# Designing a helical minibinder against thymidylate kinase of *Leptospira borgpetersenii*

The surface covered by the binder lies where the two ends of the target chain come together: a long helix near the end of the chain, the first few residues of its start, and a short helix-to-loop segment nearby. The target is thymidylate kinase from *Leptospira borgpetersenii* serovar Hardjo-bovis, an enzyme that phosphorylates dTMP to dTDP.

The target sequence is: MKIEKPIFVVFEGIDGSGKSTLCKSLTEKLTERGIPSVNFTEPTNFETGKYLRKFLRGEIDLERKEQIDAFLNDREESLRQNILPSLESGKNVLLDRYMYSTAAYQSGDDLLPETIIEKNLKKNFKIPDLLFYLDLNPAIALERLSQRKENKERFETLAQLEKIRSAYNRILPKETIRIDGVKGPDEIVQECLEIFLRNFNRKFL

The binder is a 76-residue helical minibinder, and its starting sequence is: MSEAVERLISALTRLIEQLEEGGDEADPEVVEEALDALVELMIQGPTEYGRAASQASDNSEDKIEYLRRLLAFLES

On the target, the long helix contributes Q190, L193, E194, L197, R198, F200, N201, R202, K203 and F204, and is followed by L205. Beside it lie M1, K2, I3 and K5 from the start of the chain, and E32, R33, G34, I35 and P36. The surface is therefore greasy in places and rich in positive charge in others.

Helix 2 of the binder supplied most of the starting interface. Its V31, L35, L38, V39, M42 and I43 lay along the target's long helix, while E32 and D36 formed salt bridges with arginines there. The backbone of M42 and I43 also hydrogen-bonded to the target's R33. From helix 3, T47 touched R33, S57 rested on K5 and F204, and D58 paired with K5. From helix 4, K63 lay against M1, I3 and L205, and Y66 against F204.

Every judgement of binding below rests on a computed estimate of the interface, and the structures are models too; none of this was measured. Each candidate was compared with the running best, which changed only when a candidate ranked higher.

## 1. L12K, E61D and K63D

The first candidate combined L12K in helix 1, E61D in the loop before helix 4, and K63D at the beginning of helix 4. It ranked far lower than the starting design, which remained the running best. In that design, L12 only grazed the target's L205, E61 was marginally close to M1 and K2, and K63 lay against M1, I3 and L205. With the three edits, the model no longer placed the binder with confidence, so no new contacts can be read. One plausible reason is that L12K and K63D put a charge and a short acid, respectively, beside a largely nonpolar patch, but the edits were not separated.

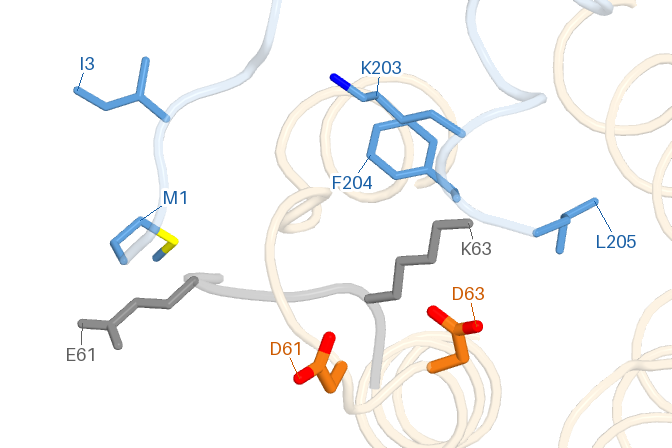
Close-up of K63D and E61D, with the old side chains in gray, the new ones in orange and the target's M1, I3, K203, F204 and L205 in blue. The close-ups each come from a single predicted structure, whose polar contacts are dashed; the text counts only contacts that most of the models share.

## 2. M42F, T47Q and Y66M

The edits here were M42F near the end of helix 2, T47Q in helix 3 and Y66M in helix 4. The candidate came out far behind in the prediction, and the starting design was kept. F42 held the same neighbors as M42, namely R33, I35 and L197. Q47 gained a side-chain hydrogen bond to the backbone of the target's E32, and M66 touched I3 as well as F204. The binder's I43, however, lost its contact with L193. The listed contacts do not account for so large a drop, and the three edits cannot be told apart.

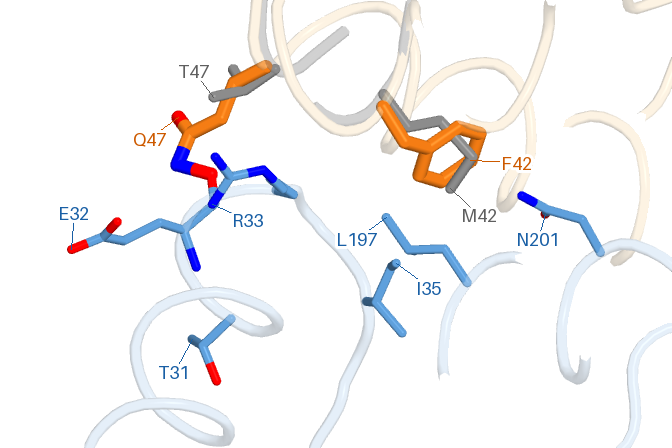
Close-up of M42F and T47Q with the target's T31, E32, R33, I35, L197 and N201.

## 3. I64L

This candidate carried a single edit in helix 4, I64L. It ranked level with the starting design, which stayed in place. Neither isoleucine nor leucine had a steady contact with the target. The even result probably reflects that distance, together with the close similarity of two nonpolar side chains of equal size.

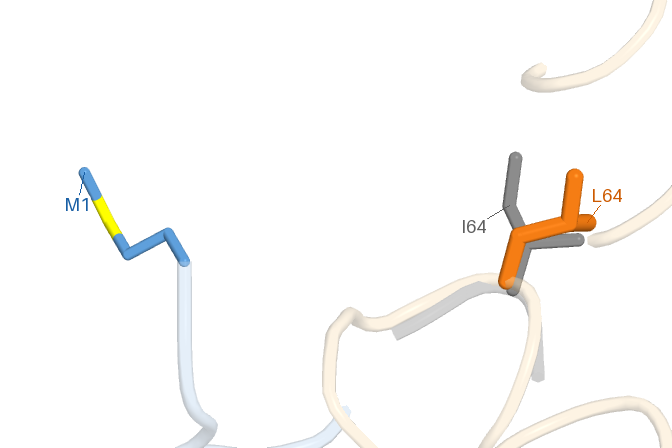
Close-up of I64L with the target's M1.

## 4. E32L and R51L

Two charged binder residues became leucine: E32L in helix 2 and R51L in helix 3. The prediction put the candidate about even with the running best, still the starting design. E32 had formed salt bridges with the target's R198 and R202, and L32 had no steady contact in their place. Position 51 remained at the margin, near R33 and G34, with either residue. I43 also lost its touch on L193. The loss of two salt bridges without a clear penalty suggests that they counted for little in the prediction, although an offsetting effect from R51L cannot be excluded.

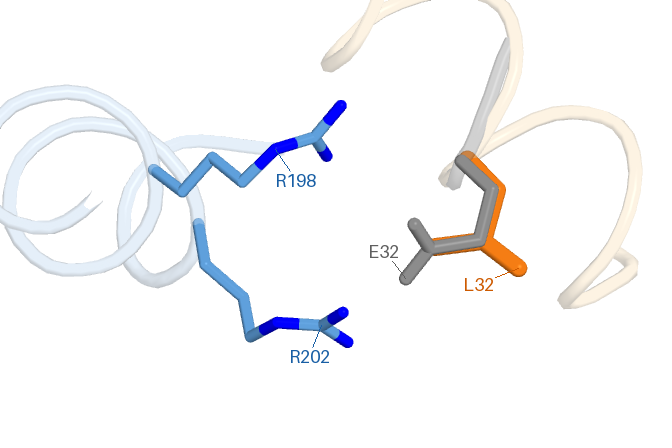
Close-up of E32L with the target's R198 and R202.

## 5. E32D and D62N

Position 32 was edited again, this time as E32D, together with D62N in the loop before helix 4. There was no real change in rank, and the starting design was retained. D32 kept the salt bridges with R198 and R202, as expected of a side chain with the same charge. D62 had been only marginally near M1 and I3, and N62 lost even that.

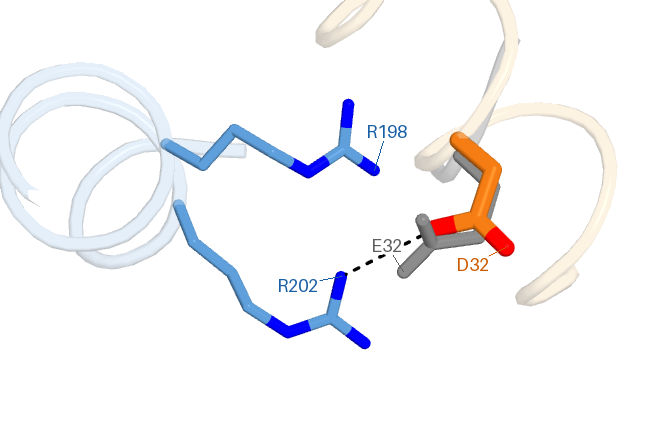
Close-up of E32D with the target's R198 and R202.

## 6. I43L and S57A

I43L lies late in helix 2 and S57A in helix 3. Together they came out ahead in the prediction, and the pair was carried forward as the new running best. L43 reproduced the contacts of I43, with its backbone bonded to R33 and its side chain against L193, E194 and L197. A57 still rested on F204, and its backbone now hydrogen-bonded to K5. Elsewhere, M42 lost its contact with I35. Removing a polar hydroxyl beside F204 may have helped, but the two edits arrived together and neither can claim the gain.

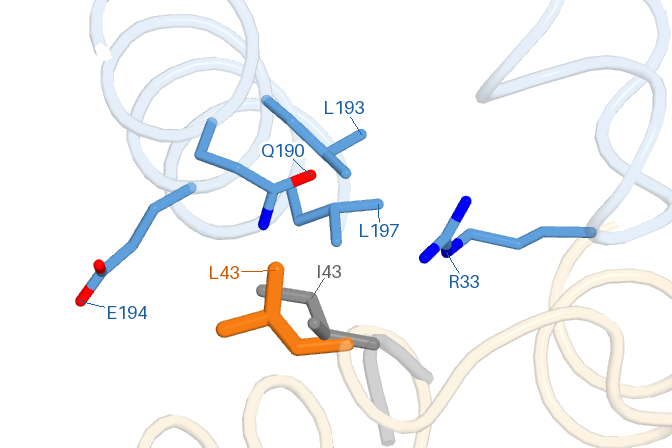
Close-up of I43L with the target's R33, Q190, L193, E194 and L197.

## 7. T47P, E61D and Y66F

To the design carrying L43 and A57, this candidate added T47P at the start of helix 3, E61D in the loop before helix 4, and Y66F in helix 4. It ranked higher, and all three edits were carried forward. T47 had only skirted R33, whereas P47 lay against it. D61 kept the same marginal position near M1, K2 and I3 that E61 had held. F66 stayed on F204 but gave up I3. In helix 2, V31 gained contact with L205 and M42 with I35. A firmer nonpolar contact at position 47 may be part of the explanation, though the share of each edit is unknown.

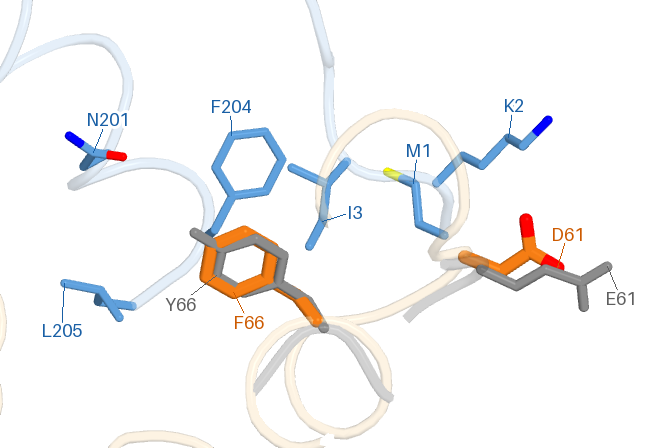
Close-up of Y66F and E61D with the target's M1, K2, I3, N201, F204 and L205.

## 8. V39T

V39T was a lone edit in the middle of helix 2. It made no appreciable difference to the rank, so V39 stayed. The valine had rested on L197 and R198. The threonine kept R198, lost L197 and formed a hydrogen bond with N201. The new polar contact may roughly have compensated for the lost nonpolar one, since the two side chains are similar in size.

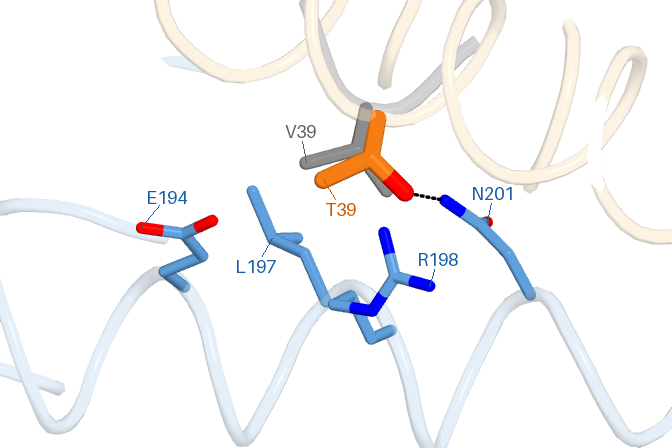
Close-up of V39T with the target's E194, L197, R198 and N201.

## 9. M42F, G50D and A53Y

M42F returned, now beside G50D and A53Y in helix 3. The candidate ranked far below the running best and was dropped. On paper it gained a good deal: D50 formed a salt bridge with R33, Y53 hydrogen-bonded to N201 and lay against F204, and D61 paired with K2. Against this, F42 no longer touched I35 or N201, L43 lost its backbone bond to R33, P47 came away from R33, and A34 left L205. Bulky aromatic residues at 42 and 53 may have disturbed the fit of helices 2 and 3, but the trial does not show which edit was responsible.

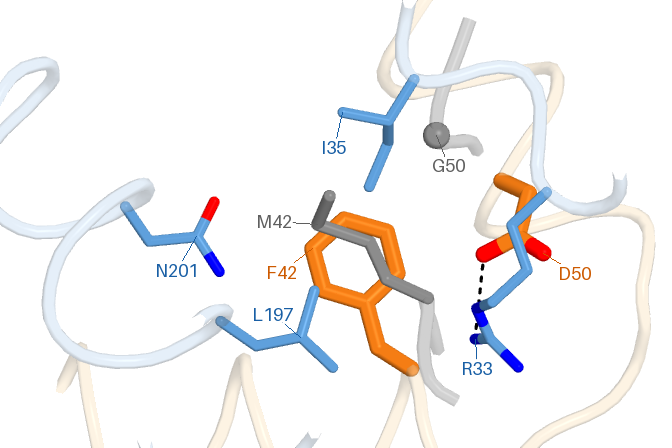
Close-up of M42F and G50D with the target's R33, I35, L197 and N201.

## 10. L15R, L35A and D61P

This candidate joined L15R in helix 1, L35A in helix 2 and D61P in the loop. It fell far behind in the prediction, and the running best was unchanged. L35 had lain across R198, N201, R202 and L205; A35 merely brushed the same four residues. R15 gained a side-chain hydrogen bond to the backbone of L205, and P61 stayed as marginal as D61. The loss of nonpolar bulk at position 35 is the clearest change at the interface and a likely contributor, though not an isolated one.

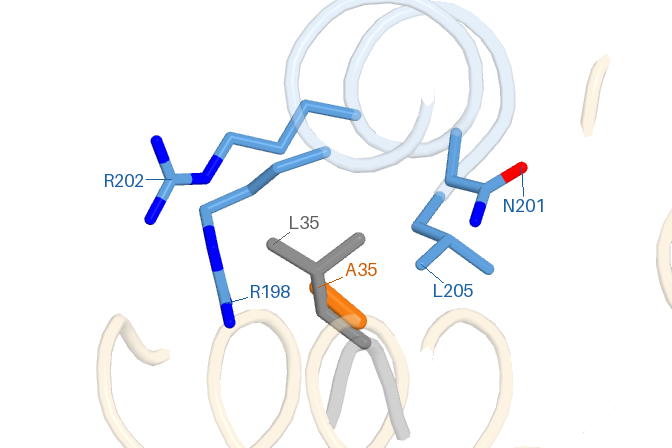
Close-up of L35A with the target's R198, N201, R202 and L205.

## 11. E65D

E65D was a single edit in helix 4. Its rank was indistinguishable from that of the running best, and E65 was kept. Neither acid had a steady contact with the target, which fits the flat result, as does the unchanged charge.

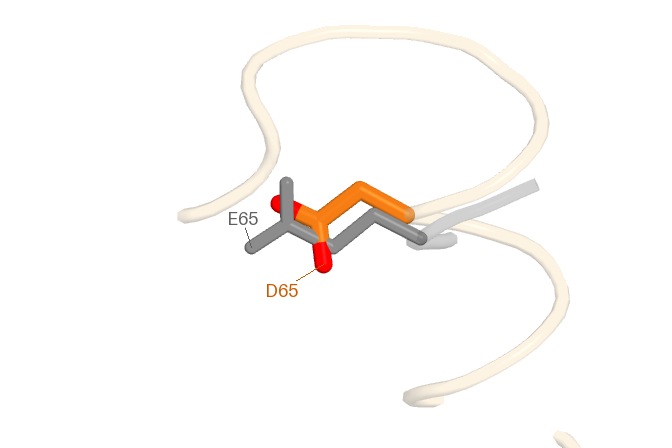
Close-up of E65D, with no target residue near enough to be drawn.

## 12. D61E

D61E restored the starting residue in the loop before helix 4, with everything else in the running best left alone. The prediction hardly distinguished the two, so D61 remained. D61 had been loosely near M1, K2 and I3, and E61 was near M1 only. Contacts this slight, with the charge preserved, would be expected to matter little.

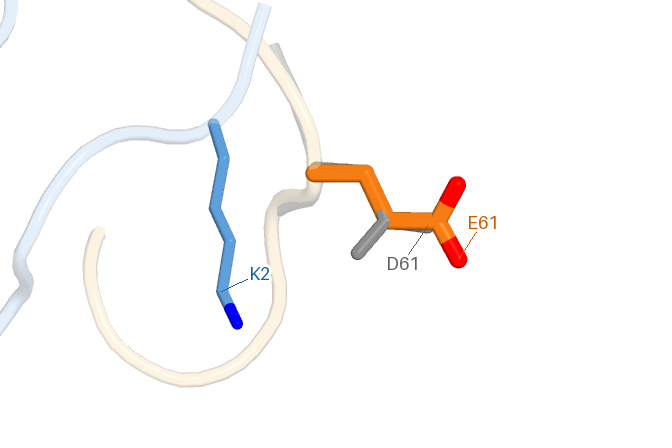
Close-up of D61E with the target's K2.

## 13. S54V

S54V was made alone, in the middle of helix 3. It came out ahead in the prediction and became part of the running best. S54 had hovered at the edge of G34, I35, P36 and F200, whereas V54 lay firmly against K5, I35, P36 and F200. Nearby, A57 also reached K5, and D58 formed a salt bridge with K5 while losing its backbone hydrogen bond there. K63 lost F204. Because nothing else was edited, the predicted gain belongs to this substitution, probably because a nonpolar side chain suits a pocket lined by I35, P36 and F200 better than a small polar one.

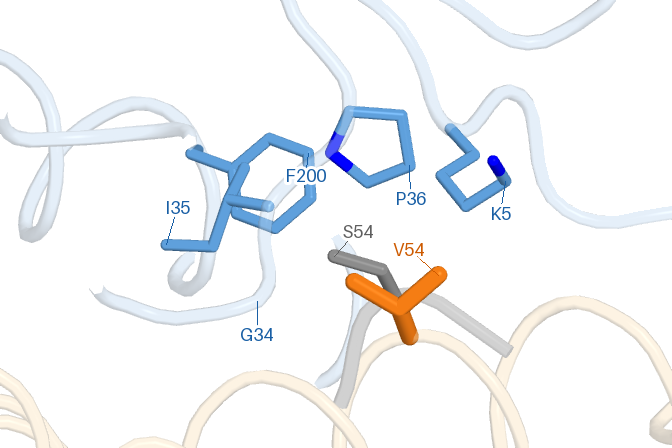
Close-up of S54V with the target's K5, G34, I35, P36 and F200.

## 14. A53E and F66Y

A53E in helix 3 was paired with F66Y in helix 4, the latter restoring the starting residue. The candidate ranked lower, and the running best stood. A53 had barely met N201; E53 formed a salt bridge with K5. Y66 stayed against F204 just as F66 had. D58 lost its side-chain packing against K5, so E53 may have competed with it for the same lysine. The pair alone does not settle which edit cost more.

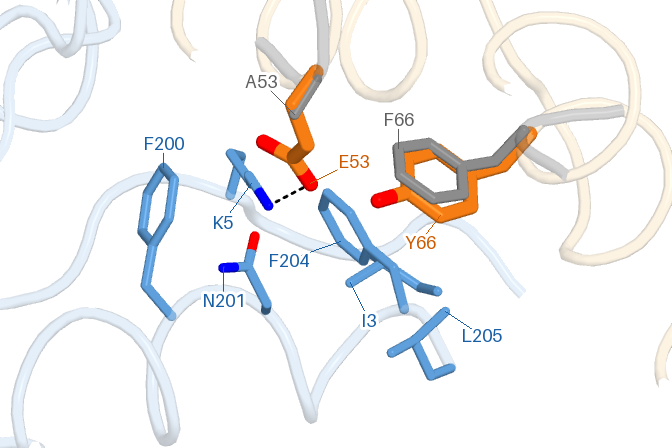
Close-up of F66Y and A53E with the target's I3, K5, F200, N201, F204 and L205.

## 15. D61E and F66Y

Here F66Y was combined with D61E, so both positions went back to their starting residues. The result was level with the running best, which was not replaced. E61 was near M1 alone, and Y66 again lay against F204. Both aromatic rings evidently suit that phenylalanine in the model, and the extra hydroxyl of tyrosine brought no listed contact.

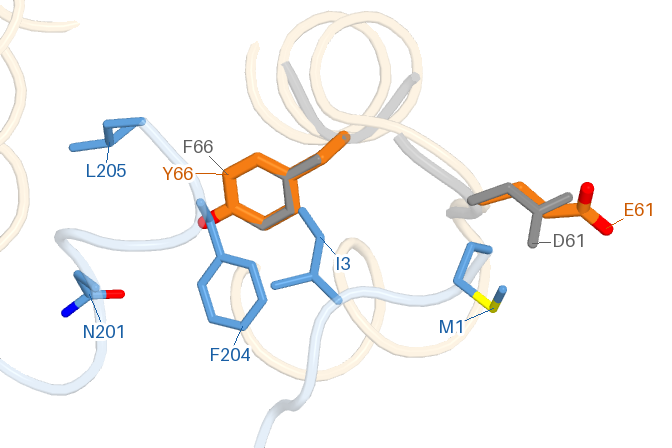
Close-up of F66Y and D61E with the target's M1, I3, N201, F204 and L205.

## 16. L43I, D58E and L67M

The edits were L43I in helix 2, D58E in helix 3 and L67M in helix 4. The candidate neither gained nor lost rank to any clear degree, and the running best was kept. I43 held every contact of L43. E58 still touched K5 but without the salt bridge, while M67 settled on L205, which L67 had only grazed. K63 regained F204 and F66 reached L205, but M42 lost its backbone bond to R33 and its contact with N201, and A34 left L205. Gains and losses may have balanced, as isoleucine and leucine are near equivalents in size and polarity.

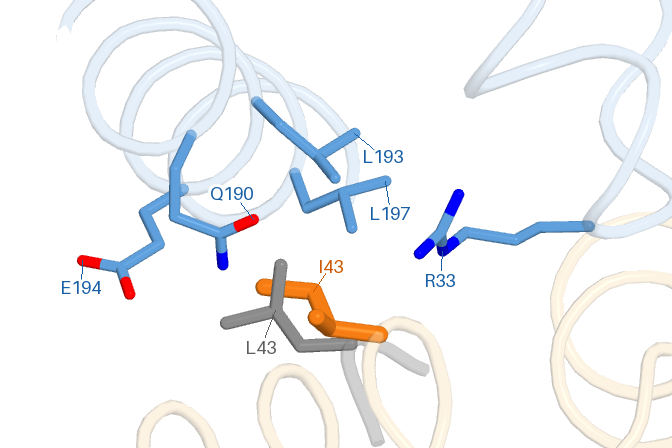
Close-up of L43I with the target's R33, Q190, L193, E194 and L197.

## 17. L12V, R51L and D58Y

L12V in helix 1, R51L in helix 3 and D58Y, also in helix 3, made up this candidate. Its rank matched that of the running best, and none of the edits was adopted. Y58 gave up the salt bridge with K5 but lay against K5, P36, G90 and F200, with side-chain hydrogen bonds to N92 and the backbone of G90. V12 lost the faint contact with L205, and L51 stayed marginal. Meanwhile L43 lost its backbone bond to R33, P47 its contact with R33, and M42 its contact with N201. The large aromatic side chain may have bought its new contacts at the expense of those around R33.

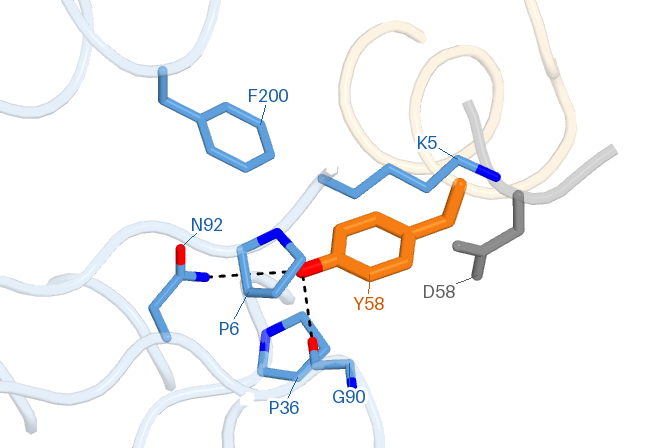
Close-up of D58Y with the target's K5, P6, P36, G90, N92 and F200.

## 18. V31A, L35Q and L38K

Three nonpolar residues of helix 2 were edited together: V31A, L35Q and L38K. The candidate ranked far lower, and the running best was unchanged. V31 had rested on L205, and A31 scarcely reached it. Q35 kept R202 and L205 but lost R198 and N201. K38 gave up its packing against N201 for side-chain hydrogen bonds to the backbone of L197 and F200. Contacts also vanished between M42 and N201, and between K5 and both V54 and D58. Stripping nonpolar surface from the center of the interface probably explains much of the fall, though not how it divides among the three.

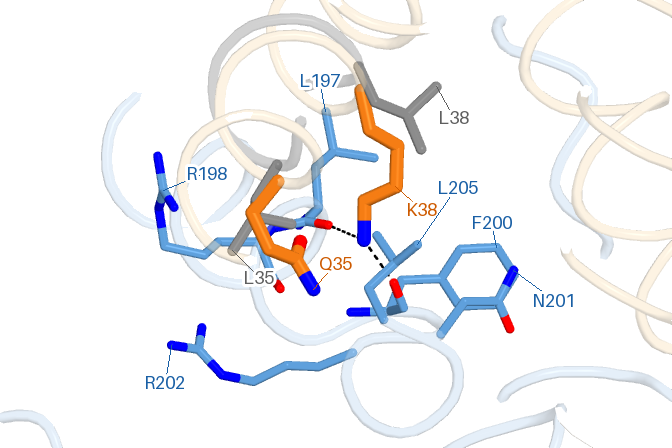
Close-up of L35Q and L38K with the target's L197, R198, F200, N201, R202 and L205.

## The best design

The best design overall was the one reached with S54V. It differs from the start by I43L, T47P, S54V, S57A, E61D and Y66F, and the prediction ranks it far higher than the starting design, with a confidently modelled interface.

The best sequence is: MSEAVERLISALTRLIEQLEEGGDEADPEVVEEALDALVELMLQGPPEYGRAAVQAADNSDDKIEFLRRLLAFLES

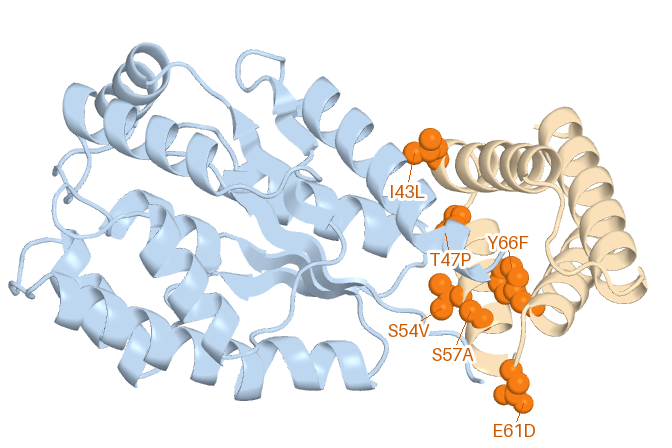
The whole final complex, with the target in pale blue, the binder in pale orange and the side chains that differ from the start as orange spheres.

## What this target wants from a binder

The predictions favor a nonpolar face on helix 2, set against the target's long final helix. V31, L35 and L38 carry its center, and both candidates that shrank or polarized position 35 ranked far lower, though always with other edits present. Position 39 is more forgiving, since threonine served as well as valine. At 43, leucine and isoleucine appear nearly interchangeable. Methionine is the safer choice at 42, as both candidates with phenylalanine fell far behind, but that edit was never tested alone.

The clearest lesson concerns position 54, where valine against I35, P36 and F200 improved the predicted interface by itself. Close by, alanine at 57 and proline at 47 belong to favored combinations, without separate proof for either. An aromatic residue at 66 suits F204, and phenylalanine and tyrosine look about equal.

Acidic residues match the arginines and lysines of this surface, yet more charge did not reliably mean a better rank. The salt bridges of E32 could be lost without a clear cost, and new ones from D50 and E53 appeared in candidates that ranked lower. D36 pairs with R198 throughout but was never varied, so its worth remains open. D58 pairs with K5, though glutamate and tyrosine were tolerated there in combination.

What the predictions advise against is trimming or polarizing the center of helix 2, and, more tentatively, placing large or charged residues at 53 or an acid at 63. Positions 64 and 65, which have no steady contact with the target, offer little to gain from conservative swaps.